# Side-chain substitutions in a minibinder against a Corynebacterium aquilae protein

The target is a beta-lactamase-related domain-containing protein from Corynebacterium aquilae.

Target sequence: MGAGVAQVVLDQPQAVQLGPLNFELPAGFTPARQREGWGPFTSTWERSVDGAVVEQVLAGELGTVESADSVRVIVHSALAMLFEGYQPGQPAQRELGEHATVEEMQFHFGEDGQDSGLLWLIADDQARVGVVVDARAAGQPLQAQPTIAASLLLH

Starting binder sequence: SASLEERLERAKEFMRKDGMKNYEIRLEDADDDDDDDDDLINVYIYFYTGKGKLLYELLFRMRRR

In silico complex, binder last:
């Protein structure tokens, strides 16, 4: 047993607030070492197994937007930059409370589309927009997905 | 590199597909001479309105590969 630095174990959910965008992350996620250069995503977190990053969460708030189509162009272009071999799936919309909608979309990336992720694009009745992405390496669960999906809020 | 070029072409494909014709891409070396093993590139993507006003400036920091 080493007597050096005790490891910090993240065993509780983390609350995230990026302007009006709010959601929770489960235990096991730490901020990414790289702090900028993620396009529209201003905050990033990683989950590692055996020293390798296996899941990544990215989030950003895009302010009040001119049109939903412009936002989608920005977000898809960003995912194409960040995830090699990016392939968007079919989006599905649902209500998020009384004043917002969320567009949820599965996507694939990596070699032969083996890696996958989920995009949540949230817009409210004031045209404010938030974006969250949860992406995992093949063979790993989207461990953050249930917690993110249950906690998304734009206010 | 082929990876960077491939990602850029994919991004441009999405821009063109949805009628976003007013964008600009600029690359610059992000490497610091203090560490020769670090081959980072800054990729800036600028999105404009049809009237030429800047909407968004995105920075991607990536390896050349």

All structures and binding effects described here are computational predictions, not measurements.

## Trial 1: A11->F + F14->Y + I45->W

In the binder's first helix, A11 rests against target S77 and M81, with a backbone hydrogen bond to S77, and F14 covers target H76, A80, Y86 and P88. On the second strand, I45 grazes target M81.

The variant scores below the starting design, which remains the parent. W45 reaches target S77, A78 and M81, but F11 keeps only packing against S77, and Y14 makes only glancing contacts. The added bulk may hold the binder helix away from the target helix.

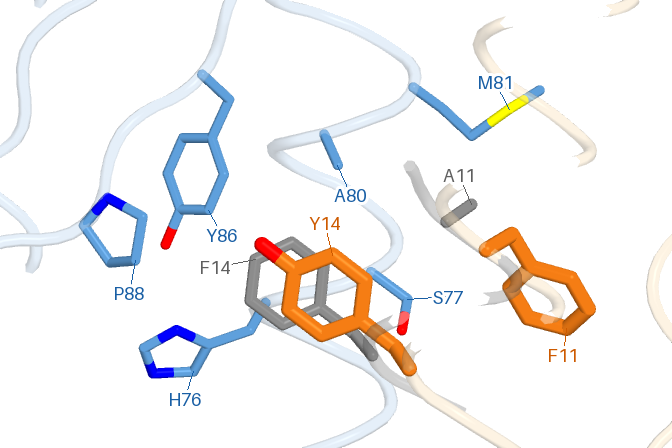
F14->Y and A11->F near target H76, S77, A80, M81, Y86 and P88, with old side chains gray, new ones orange and target residues blue. Only one of the repeated predictions is pictured each time, with dashes for its possible hydrogen bonds; some don't hold up in repeat predictions, and the text doesn't count them.

## Trial 2: S3->D + A11->R + F47->Y

Binder S3 lies at the fringe of target E84, A11 faces target S77 and M81, and F47, on the second strand, meets target I74.

These substitutions are predicted to destabilize the complex. Y47 adds a hydrogen bond to target S77, and D3 has no lasting contact. R11 bonds to the backbone of target A80 and M81, while binder R7 loses its hold on M81 and its packing against E84. The new arginine may displace the existing one, so extra hydrogen bonds need not bring a net gain.

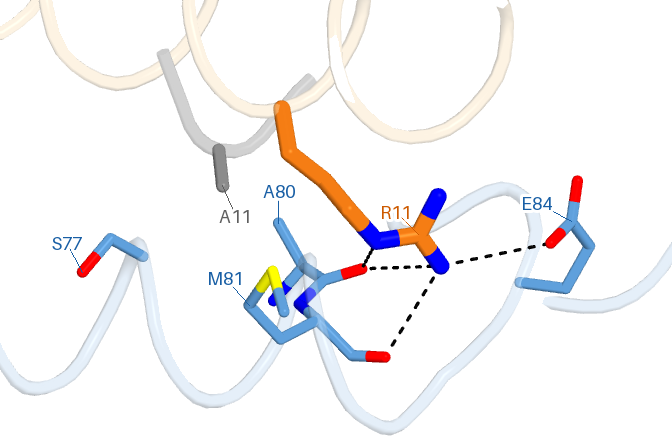
A11->R with target S77, A80, M81 and E84.

## Trial 3: R10->E + F14->L + F60->M

Binder R10 lies on target A80 and bonds to the backbone of Y86, beside the patch covered by binder F14. On the third strand, F60 sits among target W38, G39, A78, M81 and L82.

The variant comes out behind in the prediction. E10 only skims target A80, L14 retains just Y86, and M60 loses G39. Thinner contact at all three sites is a plausible cause, and a flexible methionine may fill the hydrophobic pocket less well than a flat ring.

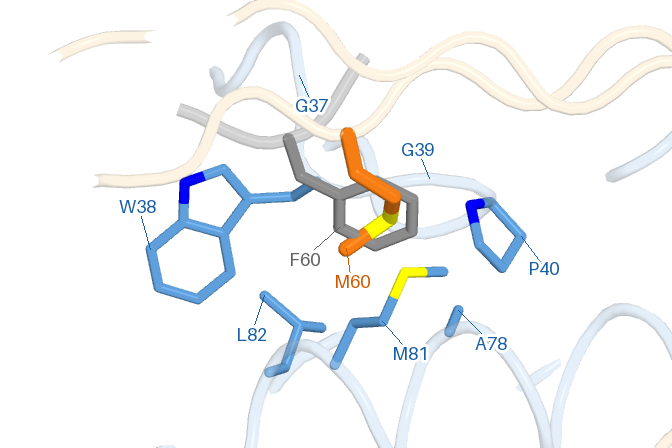
F60->M with target G37, W38, G39, P40, A78, M81 and L82.

## Trial 4: F47->M + L55->F + Y56->Q

Binder F47 and Y56 both touch target I74, and Y56 also packs against target L62 and bonds to its backbone. Binder L55, on the third strand, brushes target E66.

The score is essentially unchanged, and the parent is kept. M47 spans target V73 and I74, and F55 reaches S70, whereas Q56 holds I74 but gives up L62. Either the gains offset the losses or this edge of the interface is tolerant.

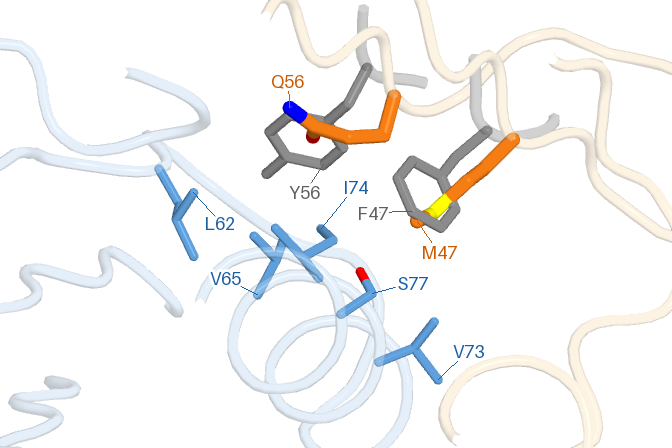
Y56->Q and F47->M with target L62, V65, V73, I74 and S77.

## Trial 5: M15->Y + M20->A + V43->I

Binder M15, in the helix, lies against target V73 and S77, and M20, in the following loop, against S70 and V73. Strand residue V43 touches target M81.

This combination is inferior by the score. Y15 keeps its partners and adds a hydrogen bond to target S77, although binder A11 loses its own bond there. I43 still meets M81, but A20 is too short to reach the target. Lost nonpolar cover around V73 probably contributes.

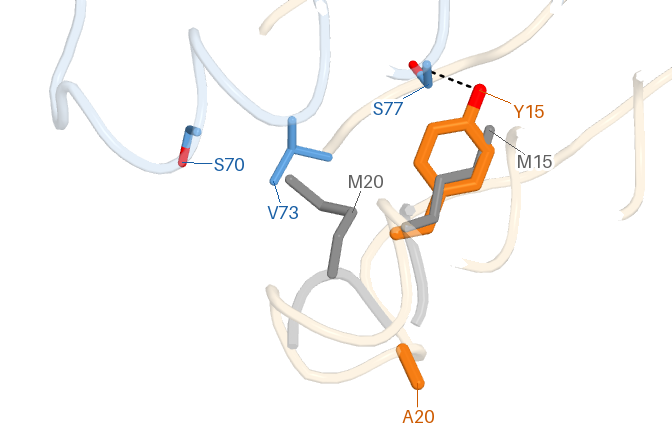
M15->Y and M20->A with target S70, V73 and S77.

## Trial 6: E6->L + R7->V + F60->I

Binder E6 sits near the like-charged target E84. Its neighbor R7 packs against target M81 and E84 and bonds to the M81 backbone, while F60 occupies the pocket beside target W38.

The variant scores far below the parent. L6 removes the like-charge pairing, but V7 cannot form the side-chain hydrogen bond, I60 loses target G39, and binder L8 leaves M81. Weakening both the helix and the strand around M81 likely outweighs any electrostatic relief.

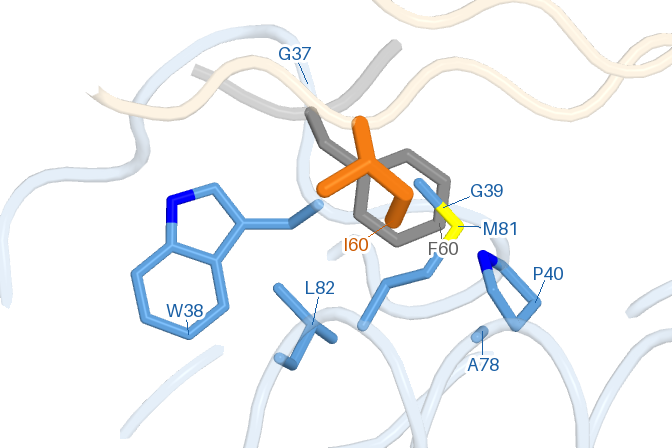
F60->I with target G37, W38, G39, P40, A78, M81 and L82.

## Trial 7: R10->A + F14->Q + Y56->H

Binder R10 and F14 share target A80 and Y86, with F14 extending to H76 and P88. Binder Y56 bridges target L62 and I74.

The set is predicted to stabilize the complex and becomes the parent. A10 barely meets target A80, Q14 keeps H76, A80 and Y86, and H56 keeps I74. Binder R7 trades its packing on M81 and E84 for a bond to the target L82 backbone, and binder L58 gains I74. Glutamine may suit this partly polar patch, but several contacts disappear, and the gain cannot be assigned to one substitution.

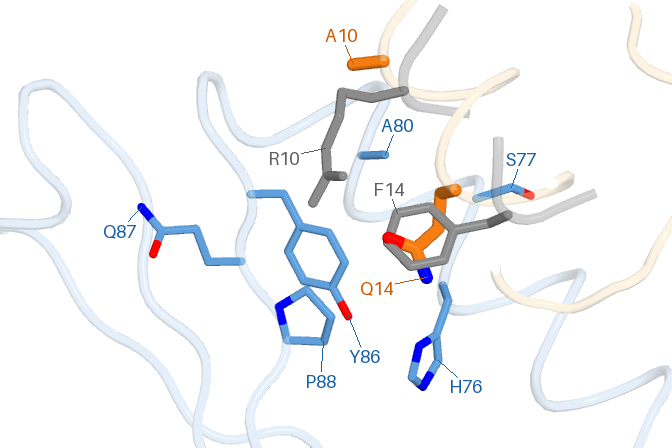
F14->Q and R10->A with target H76, S77, A80, Y86, Q87 and P88.

## Trial 8: D18->Y + L40->I + L55->K

Binder D18, at the end of the helix, touches target V73. On the strands, L40 grazes target R35, and L55 grazes E66 and S70.

The variant falls far behind in the prediction, and the model cannot place it reliably on the target. With no dependable new contacts and only peripheral old ones, the cause is unexplained.

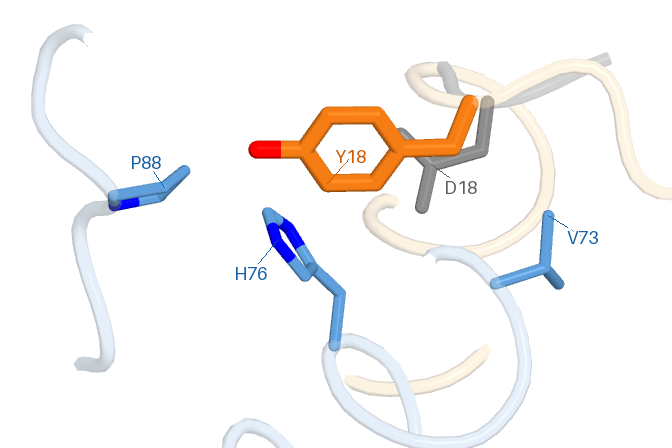
D18->Y, with the variant overlaid on the parent's pose, near target V73, H76 and P88.

## Trial 9: A2->Q + D33->L + D36->F

Near the binder's N terminus, A2 touches target E84 and bonds to it through its own backbone. Binder D33 and D36 lie in an acidic loop with no persistent target contact.

Parent and variant score about level, so the parent stays. Q2 preserves both interactions, as expected when the bond comes from the main chain. L33 and F36 remain off the interface, where hydrophobic side chains presumably add nothing.

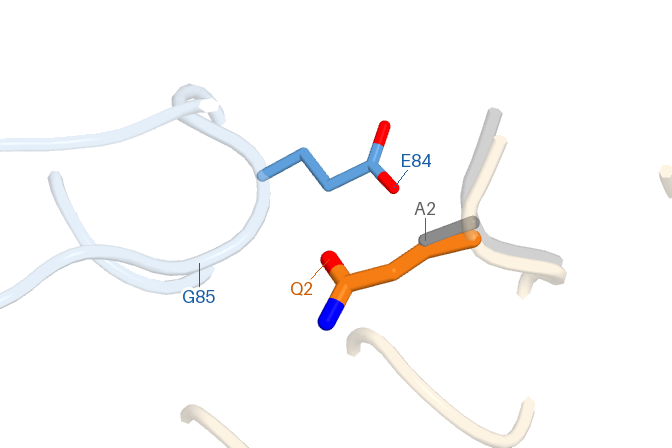
A2->Q with target E84 and G85.

## Trial 10: D18->S + K53->M + F60->Y

Binder D18 meets target V73, loop residue K53 forms a salt bridge with target E66, and F60 fills the hydrophobic pocket.

A large destabilization of the complex is predicted. The binder shifts, and neither S18 nor M53 keeps a steady contact. Y60 bonds to target S77 and the A78 backbone but leaves W38 and L82. Its hydroxyl may draw the ring out of the pocket in favor of polar partners, though the lost salt bridge could also matter.

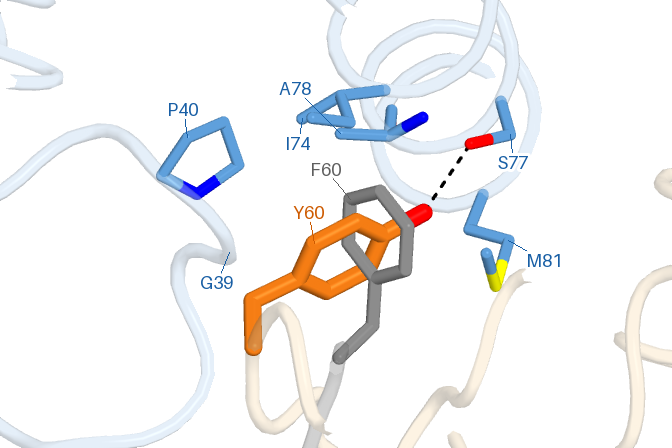
F60->Y, with the parent overlaid on the variant's pose, near target G39, P40, I74, S77, A78 and M81.

## Trial 11: L8->Y + D36->T + F60->Q

Binder L8 and F60 flank target M81 from the helix and the strand, while binder D36 is away from the interface.

The variant is greatly inferior by the score, and its binding mode is uncertain. A polar amide is probably ill suited to the pocket lined by target W38 and L82, and binder Y8 may also crowd M81.

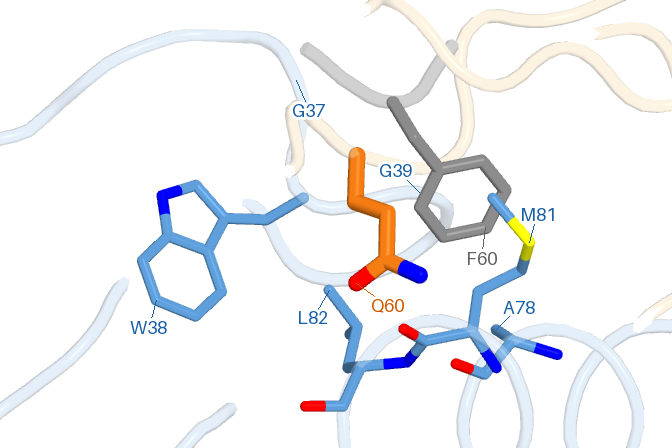
F60->Q, with the variant overlaid on the parent's pose, near target G37, W38, G39, A78, M81 and L82.

## Trial 12: Q14->G + M15->L + L40->V

In the current parent, Q14 covers target H76, A80 and Y86, M15 rests on target S77, and L40 skims target R35.

These substitutions score well below the parent, a large loss. L15 still touches target S77, but G14 and V40 have no steady contact. Glycine is the likeliest cause, since it both uncovers the patch and tends to weaken helices.

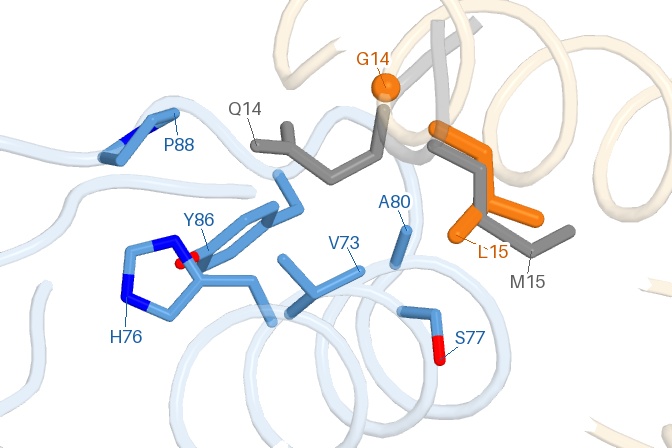
Q14->G and M15->L with target V73, H76, S77, A80, Y86 and P88.

## Trial 13: S3->T + D18->Y + L59->F

Binder S3 has no stable partner, D18 touches only target V73, and L59 pairs backbone to backbone with target G39.

The variant comes out ahead in the prediction and replaces the parent. Y18 lies across target R72, V73 and H76 and hydrogen-bonds to H76. F59 keeps the backbone pairing and adds packing on target G37, while T3 stays free. Both rings plausibly help by covering more surface. D18->Y also appeared in trial 8, so that loss probably arose from the accompanying substitutions or their combination with it.

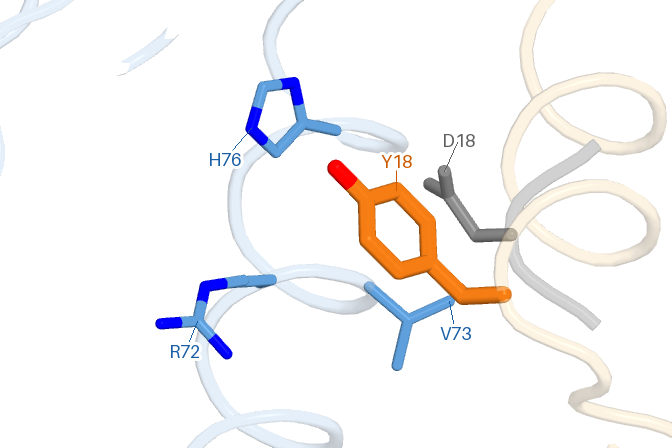
D18->Y with target R72, V73 and H76.

## Trial 14: Q14->D + K17->V + M62->V

Binder Q14 now contacts target H76, S77 and Y86, and K17 brushes target P88. Binder M62, on the third strand, rests on target M81.

The complex is predicted to be strongly destabilized, with no trustworthy arrangement of the two chains. Aspartate may be too short and too charged to replace glutamine, and the valines may weaken the binder helix and shorten the strand's reach to target M81.

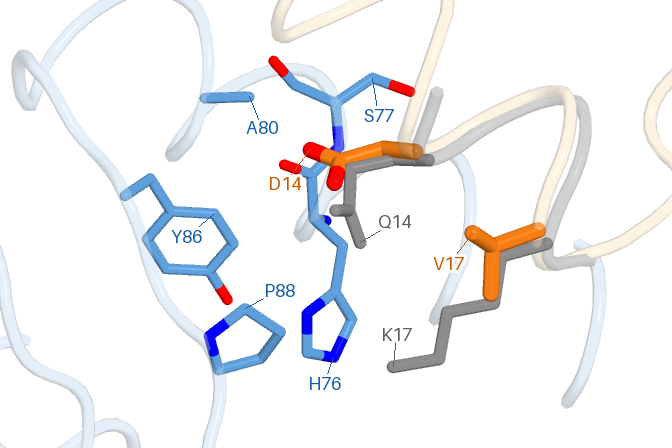
Q14->D and K17->V, with the variant overlaid on the parent's pose, near target H76, S77, A80, Y86 and P88.

## Trial 15: A2->M + L8->V + L55->A

Binder A2 engages target E84, L8 touches target M81, and L55 only just reaches target S70.

The prediction does not separate the variant from the parent, which is retained. M2 and V8 preserve the old contacts, A55 has none, and binder R7 gains a salt bridge to target E84. Side-chain size seems to matter little across these substitutions.

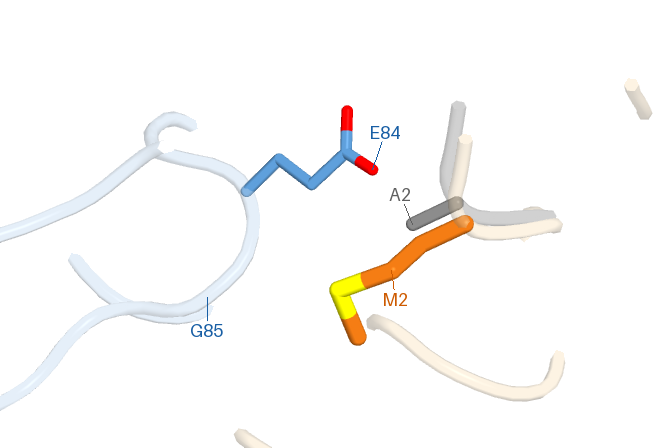
A2->M with target E84 and G85.

## Trial 16: S1->Y + R7->L + A11->V

Binder S1 grazes target E84. R7 packs on target M81 and bonds to the backbone of M81 and L82, and A11 fits against target S77 and M81.

By the score the variant is far inferior, and the model finds no convincing placement for it. Leucine cannot supply the arginine's hydrogen bonds, and branched valine may crowd the close approach of the helices. Both readings agree with the earlier substitutions at binder positions 7 and 11.

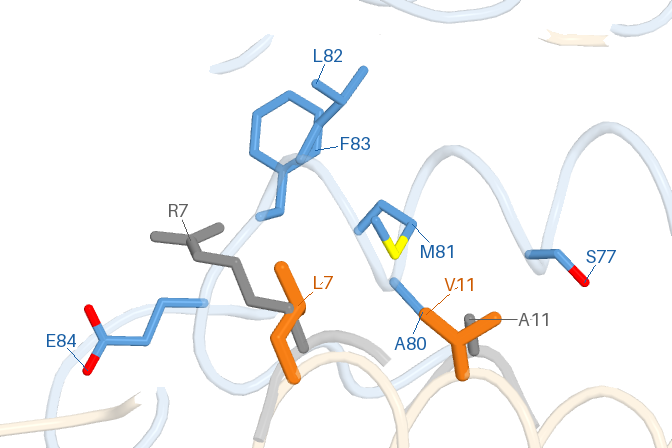
R7->L and A11->V, with the variant overlaid on the parent's pose, near target S77, A80, M81, L82, F83 and E84.

## What the predictions favor

The best design comes from trial 13 and carries S3->T + R10->A + F14->Q + D18->Y + Y56->H + L59->F. It scores far above the starting design, and its interface is predicted with confidence.

Final binder sequence: SATLEERLEAAKEQMRKYGMKNYEIRLEDADDDDDDDDDLINVYIYFYTGKGKLLHELFFRMRRR

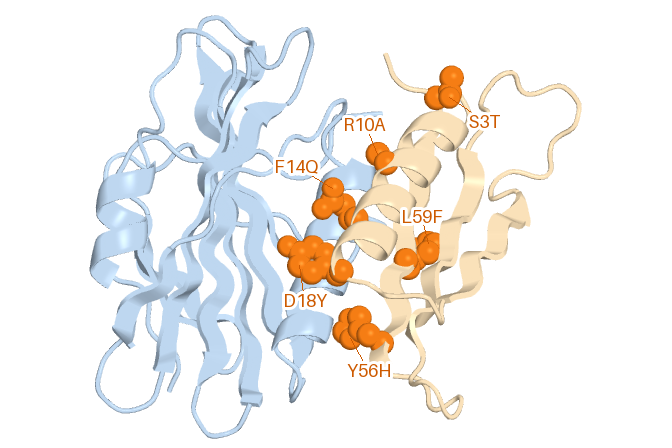
The final complex, with the target pale blue, the binder pale orange and side chains that differ from the start as orange spheres.

Because substitutions were always tested in groups, each preference is an inference. The predictions favor a nonpolar cluster around target M81, supplied by binder L8, A11, I45, F60 and M62. F60 fills the pocket formed with target W38, G39, A78 and L82, and every variant replacing it, whether aliphatic or polar, scores lower. Beside it, the backbones of binder F59 and R61 pair with target G39 and G37.

Along the binder helix, the favored pattern is arginine at 7 to bond to the backbone of target M81 and L82, small alanine at 11, neutral glutamine at 14 against target H76 and Y86, and tyrosine at 18 over target R72, V73 and H76. Binder M15, M20, F47, H56 and L58 complete the cover of target V73 and I74.

Binder positions 2, 33 and 36 appear permissive. The predictions argue against bulk at 11, aliphatic residues at 7, glycine or aspartate at 14, and new hydrogen bonds gained at the expense of packing in the pocket.